# Mutating a nanobody against Enterococcus faecalis EF_2462

The target is the UPF0223 protein EF_2462 from Enterococcus faecalis.

Target sequence: MKDYQYPLDLDWTTEEMVIVTNMWTAVEQANETGLPVDKFLTTYQQFKTVVKSIGEEKRLGREFENASGYSLYRTLQQAKKQGSGKLKLGDD

Starting nanobody, numbered sequentially along the chain: QLQLVESGGGLVQAGGSMRLSCAASRNVYRYIVGWHRQAPGKQRELVAKIYGSSTYYADSVKGRFTISRDNTKNTVYLQMNSLKVEDTAVYYCAALDIGDISSYWGQGTQVTVSS

Modelled complex:
Amino acid sequence: MKDYQYPLDLDWTTEEMVIVTNMWTAVEQANETGLPVDKFLTTYQQFKTVVKSIGEEKRLGREFENASGYSLYRTLQQAKKQGSGKLKLGDD
Amino acid sequence: QLQLVESGGGLVQAGGSMRLSCAASRNVYRYIVGWHRQAPGKQRELVAKIYGSSTYYADSVKGRFTISRDNTKNTVYLQMNSLKVEDTAVYYCAALDIGDISSYWGQGTQVTVSS
Repeated sequence: MKDYQYPLDLDWTTEEMVIVTNMWTAVEQANETGLPVDKFLTTYQQFKTVVKSIGEEKRLGREFENASGYSLYRTLQQAKKQGSGKLKLGDD
Repeated sequence: QLQLVESGGGLVQAGGSMRLSCAASRNVYRYIVGWHRQAPGKQRELVAKIYGSSTYYADSVKGRFTISRDNTKNTVYLQMNSLKVEDTAVYYCAALDIGDISSYWGQGTQVTVSS
């Protein structure tokens, strides 16, 4: 069980919180066990339906990185660069 | 299995104050913990919730109720001030594990506000 909190906004609906939580879970998976690039990118697109602004995304990503050590930004850039296959940071 | 036990309910006059406690069987820091209430014949409604340092309040209680958490006691509180007759309900503590969408509920504590 992780010992940090996921960044969430309590003004979101439960459905929106689940969508955002899926993003944090995908970033964890990418940095730990790996997951398909297409799954990560699909998760990111859904995340952007809730976290629409770049400013908000950067703020939440920084909060998550401060807590977990994992960067949404760097993980997303690797996923876009790779395009397909298994996304797992540290394996390049 | 997370267990939640509410306490602190009872009878209070309108304008009065009351504090509810929700004792958890383990640390709930990573749960979204909330208070809900259900008046007779009404649907259960969210009153307040807490997650980390963030809080949320329904409009009907904003400014009158305060939710807080003591992690050393695994307890979440609802401080209710300026109570109104319409606050009369059974109050339930609930915790949501957003990671697997699991909900845990207490059995409730009655709050009765008399005029």

All structures and outcomes here are computed predictions, plausible but untested by experiment.

## 1. Positions 29 and 98

Changing the binder's Y to G at position 29, in CDR1, and I to L at position 98, in CDR3, is predicted to be neutral. Glycine keeps the backbone hydrogen bond to target Q5 but gives up the tyrosine's packing and side-chain hydrogen bond there. Leucine leaves the target's helical M17, V18 and T21 for L8 in the loop. Elsewhere, binder K49 gains a hydrogen bond to the target's W12 backbone and binder Y56 meets target D11, which may offset the losses. The starting sequence remains the working design.

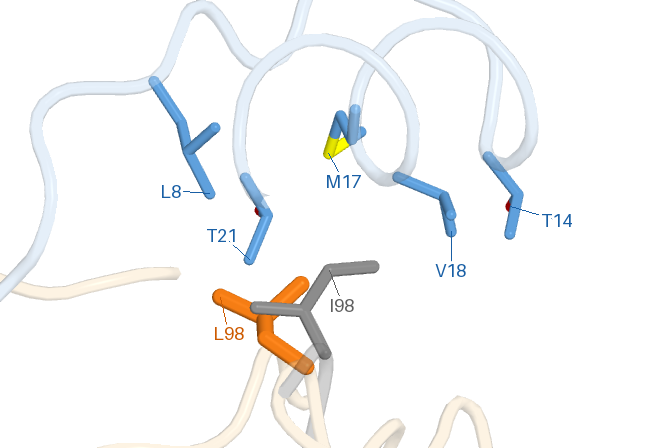
I to L at position 98, with the old side chain gray, the new one orange, and target L8, M17, V18 and T21 blue. These views use one predicted model apiece and draw its polar contacts as dashes; a bond that most other predictions lack is treated as absent in the text.

## 2. Positions 52 and 98

This variant combines G to N at position 52, in CDR2, with I to Q at position 98, and its predicted effect is also neutral. Asparagine rests against target Q5, which glycine only grazes. Glutamine trades isoleucine's hydrophobic contacts on the helix for hydrogen bonds to the backbone of target Y4 and Y6, while its own backbone bonds to T21. A polar residue thus seems tolerable at 98 in this setting, but neither mutation is kept.

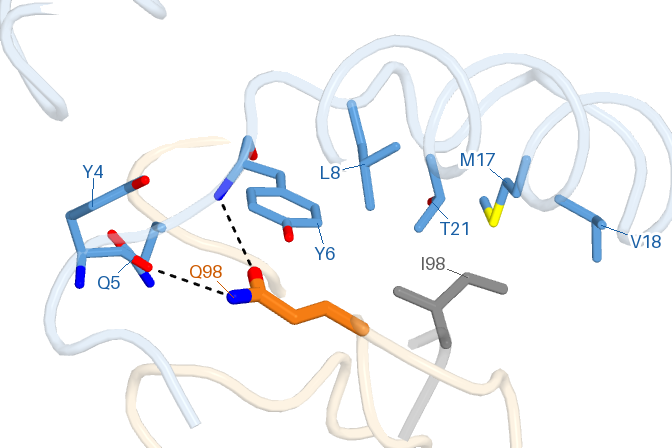
I to Q at position 98, with target Y4, Y6, M17, V18 and T21.

## 3. Positions 98 and 99

With I to V at position 98 and G to F at position 99, the prediction is essentially unchanged. The shorter valine holds target M17 and picks up L8, but no longer reaches V18 or T21. Phenylalanine lies against target Y6 and T21, where glycine has no lasting contact. The pair appears to redistribute the packing without improving it, and is set aside.

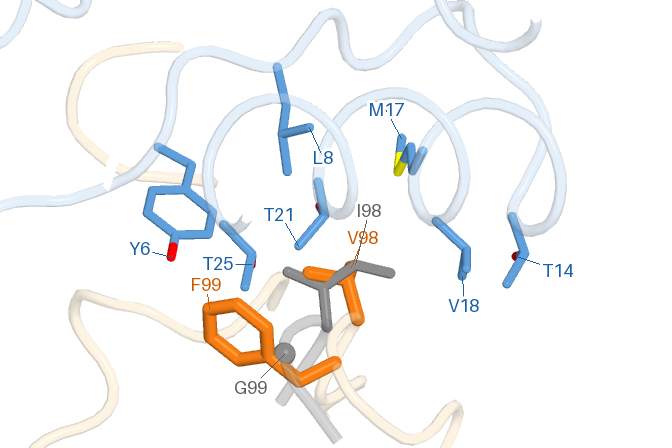
I to V at position 98 and G to F at position 99, with target Y6, L8, M17 and T21.

## 4. Position 98

On its own, I to L at position 98 is predicted to be neutral. Leucine retains target M17, V18 and T21 and adds L8, and the bond from binder K49 to the target's W12 backbone reappears. Extra contacts evidently need not make a better design. The working design stays as it is.

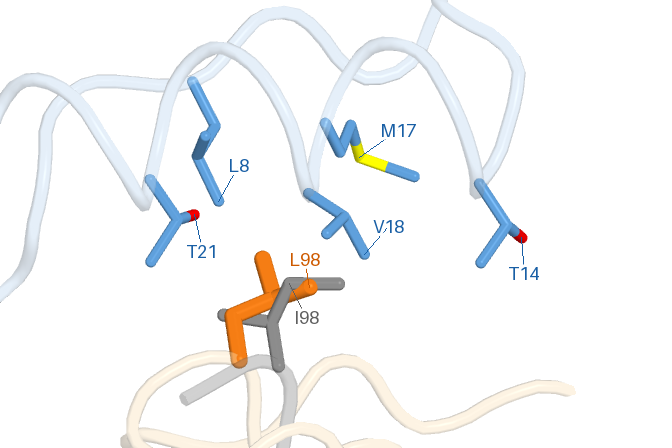
I to L at position 98, among target L8, T14, M17, V18 and T21.

## 5. Positions 50 and 98

Pairing I to V at position 50, in CDR2, with I to N at position 98 is predicted to be deleterious. In the working design, I50 only brushes target L10, while I98 sits on the helix. The variant cannot be placed reliably on the target, so there are no new contacts to interpret. Asparagine may be too polar to replace isoleucine and too short to bond as glutamine does, but the mutation at 50 could also be responsible. Both are dropped.

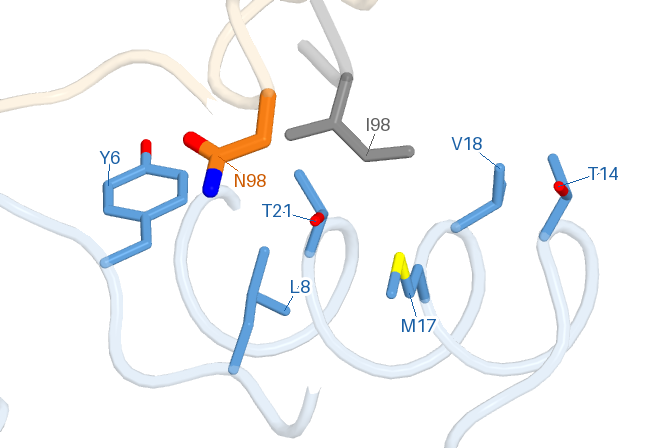
I to N at position 98, with target L8, M17, V18 and T21.

## 6. Positions 98 and 101

Making I to L at position 98 together with I to K at position 101, both in CDR3, is predicted to be beneficial. Leucine now touches target L8 and T21, releasing M17 and V18. Lysine keeps the old isoleucine's contact with target V18 and extends to T21. Since the leucine alone is neutral, lysine probably makes the difference, at least beside L98. Its long aliphatic stem can lie along a helix while the charged tip stays solvated. This variant becomes the working design.

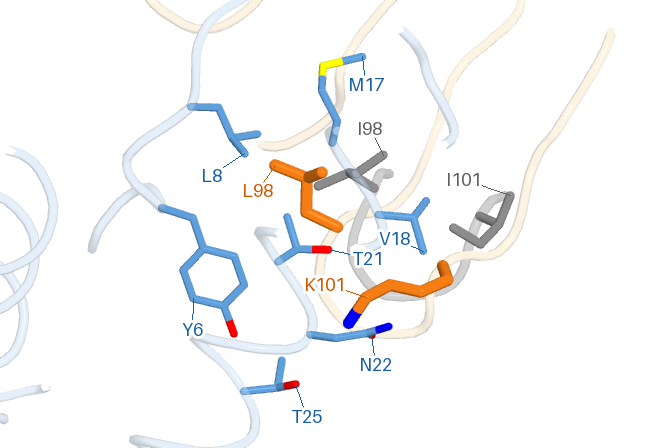
I to L at position 98 and I to K at position 101, with target L8, M17, V18 and T21.

## 7. Position 51

The single CDR2 mutation Y to N at position 51 is predicted to be strongly deleterious. Tyrosine nestles against target Q5, L8 and L10 and hydrogen bonds to the backbone of Y6. Without it, the model finds no convincing arrangement of the complex. Asparagine presumably has neither the broad surface nor the reach to hold this loop, so the tyrosine stays.

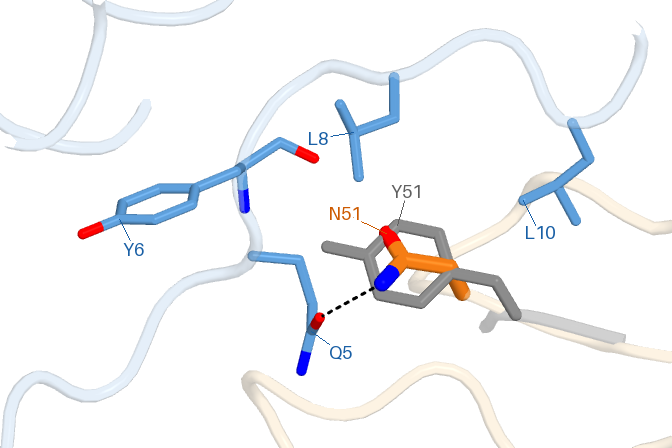
Y to N at position 51, with target Q5, Y6, L8 and L10.

## 8. Positions 32 and 102

Next come I to V at position 32, in CDR1, and S to R at position 102, in CDR3, a combination predicted to be strongly beneficial. Valine touches target M17 just as isoleucine does, and neither serine nor arginine engages the target consistently. Binder L96 gains contact with target M17, while binder S54 loses target L10. These modest shifts do not explain so large a gain, and the credit cannot be assigned to either mutation. Both enter the working design.

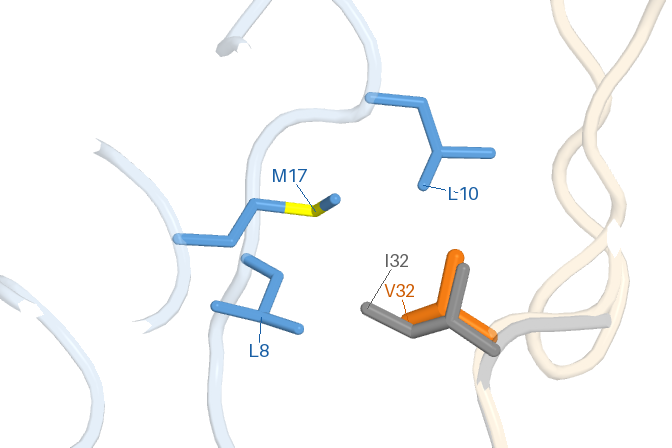
I to V at position 32, with target L8, L10 and M17.

## 9. Positions 29 and 101

For Y to F at position 29 with K to I at position 101, the predicted effect is strongly deleterious. Phenylalanine preserves the tyrosine's packing and backbone hydrogen bond with target Q5. In the working design, however, K101 now runs along target V18, T21 and N22 and hydrogen bonds to T25, whereas isoleucine reaches only V18. Binder L96 also loses target T14 and M17. Reduced coverage of the helix is the likelier cause, consistent with variant 6, though the mutations are not separated here. Neither is retained.

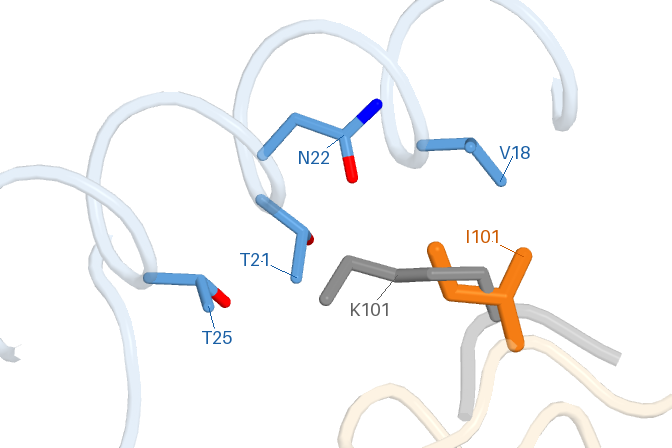
K to I at position 101, with target V18, T21, N22 and T25.

## 10. Positions 52 and 98

A variant carrying G to S at position 52 and L to Q at position 98 is predicted to be deleterious. Serine adds a hydrogen bond to target Q5, and glutamine keeps leucine's contacts with target Y6, L8 and T21 while bonding to the Y6 backbone. Meanwhile, packing is lost between binder Y29 and target Q5, and between binder L96 and target V18. The new bonds may not repay those losses and the cost of burying polar groups. The working design is unchanged.

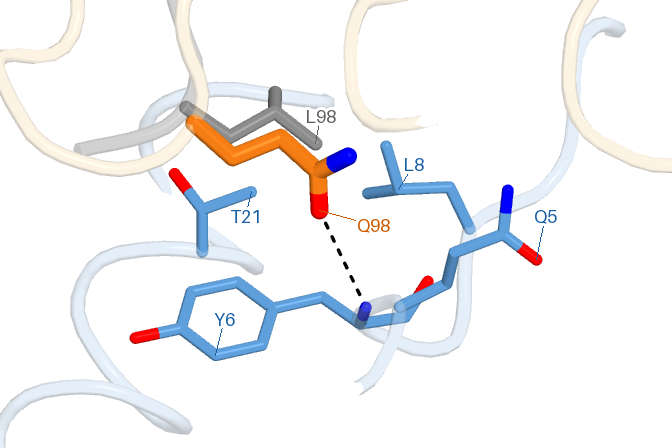
L to Q at position 98, with target Q5, Y6, L8 and T21.

## 11. Position 98

Mutating L to G at position 98 is predicted to be highly deleterious. Leucine fits against target Y6, L8 and T21, while glycine only skims Y6, T21 and T25. Binder Y29 also loses its backbone bond to target Q5. Removing the side chain probably leaves a gap between the target's loop and helix, and may loosen CDR3. Leucine is kept.

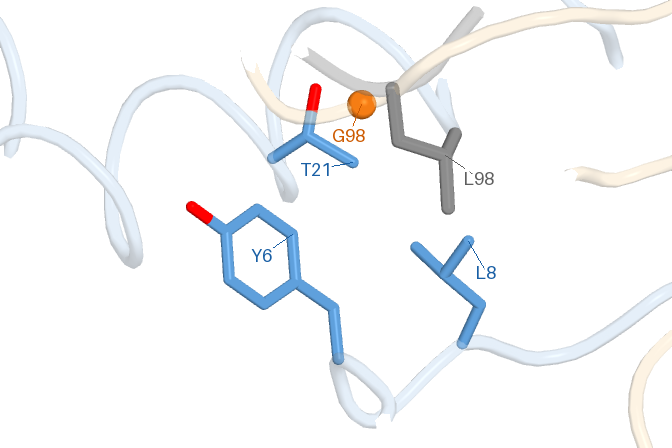
L to G at position 98, with target Y6, L8 and T21.

## 12. Position 30

In CDR1, R to L at position 30 is predicted to be beneficial. Arginine contacts target M1 and D3 and hydrogen bonds to the D3 backbone; leucine instead settles against D3 and Q5. Binder D97 picks up target M1, although binder Y29 loses its backbone bond to target Q5 and binder L98 lets go of target T21. Arginine shows no salt bridge here, so a compact nonpolar side chain may cover this surface at a lower desolvation cost. The mutation joins the working design.

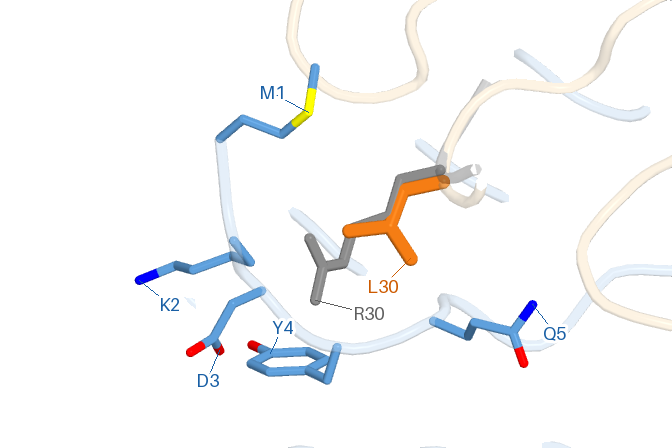
R to L at position 30, beside target M1 through Q5.

## 13. Positions 29 and 30

Introducing Y to G at position 29 alongside L to R at position 30 has a deleterious predicted effect. Glycine scarcely reaches target Q5, where tyrosine rests. Arginine keeps target D3 and bonds to the K2 backbone, but lacks leucine's contact with Q5. Binder Y31 and D97 both lose target M1. Undoing the previous gain could account for the result, so the glycine's share is uncertain. Both mutations are discarded.

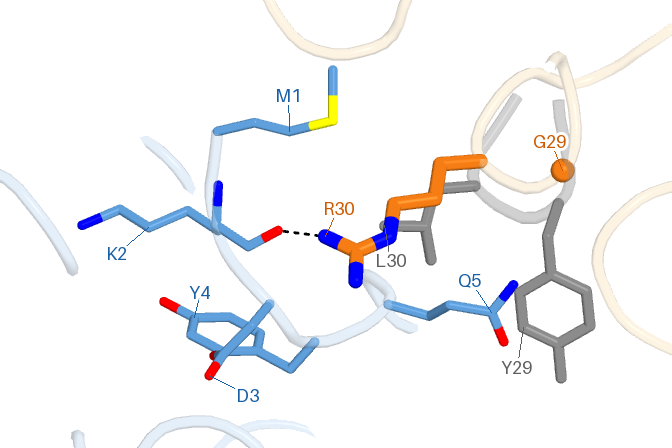
L to R at position 30 and Y to G at position 29, beside target M1 through Q5.

## 14. Position 98

The mutation L to F at position 98 is predicted to be deleterious. Phenylalanine keeps target L8 but exchanges Y6 for T21. Binder V32 gains target L10 and binder K101 bonds to T21, yet binder L96 loses target M17, and binder Y31 and D97 lose target M1. The rigid ring may be displacing its neighbors, and the working design keeps leucine.

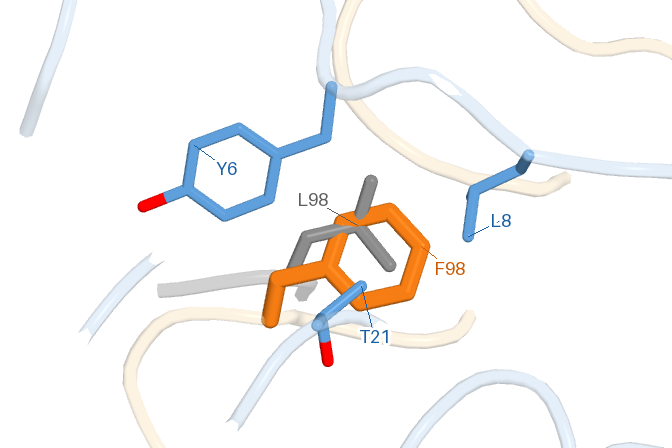
L to F at position 98, with target Y6, L8 and T21.

## The final design and what the target favors

The best design is variant 12, predicted to be far better than the start, with a confidently modelled interface. It carries R to L at position 30, I to V at position 32, I to L at position 98, I to K at position 101 and S to R at position 102.

Final sequence: QLQLVESGGGLVQAGGSMRLSCAASRNVYLYVVGWHRQAPGKQRELVAKIYGSSTYYADSVKGRFTISRDNTKNTVYLQMNSLKVEDTAVYYCAALDLGDKRSYWGQGTQVTVSS

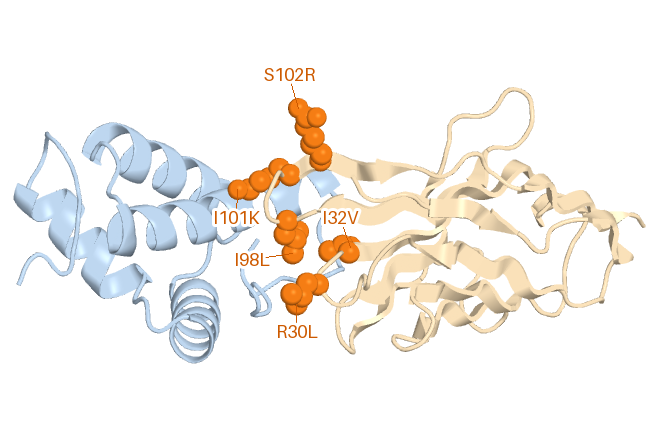
The whole final complex, with the target pale blue, the binder pale orange and the side chains that differ from the start as orange spheres.

The predictions favor a binder that covers both the target's N-terminal loop and the following helix. On the loop, they favor tyrosine at binder position 51, combining aromatic packing with a bond to the target backbone, while binder K49 and Y56 hold target L10 through W12. Leucine is preferred to arginine at 30, beside Y29, against target D3 and Q5. On the helix, they favor a long side chain with a polar tip at 101, where lysine reaches from target V18 to T25, with binder V32 and L96 supplying hydrophobic contact at target M17. V32 and R102 are supported only as a pair.

Between loop and helix, position 98 is best served by a medium-sized aliphatic residue such as leucine. The predictions argue against glycine or phenylalanine there, and no variant with an amide at that position improves the design. They also discourage shrinking Y51 to asparagine, or giving up established packing merely to add hydrogen bonds.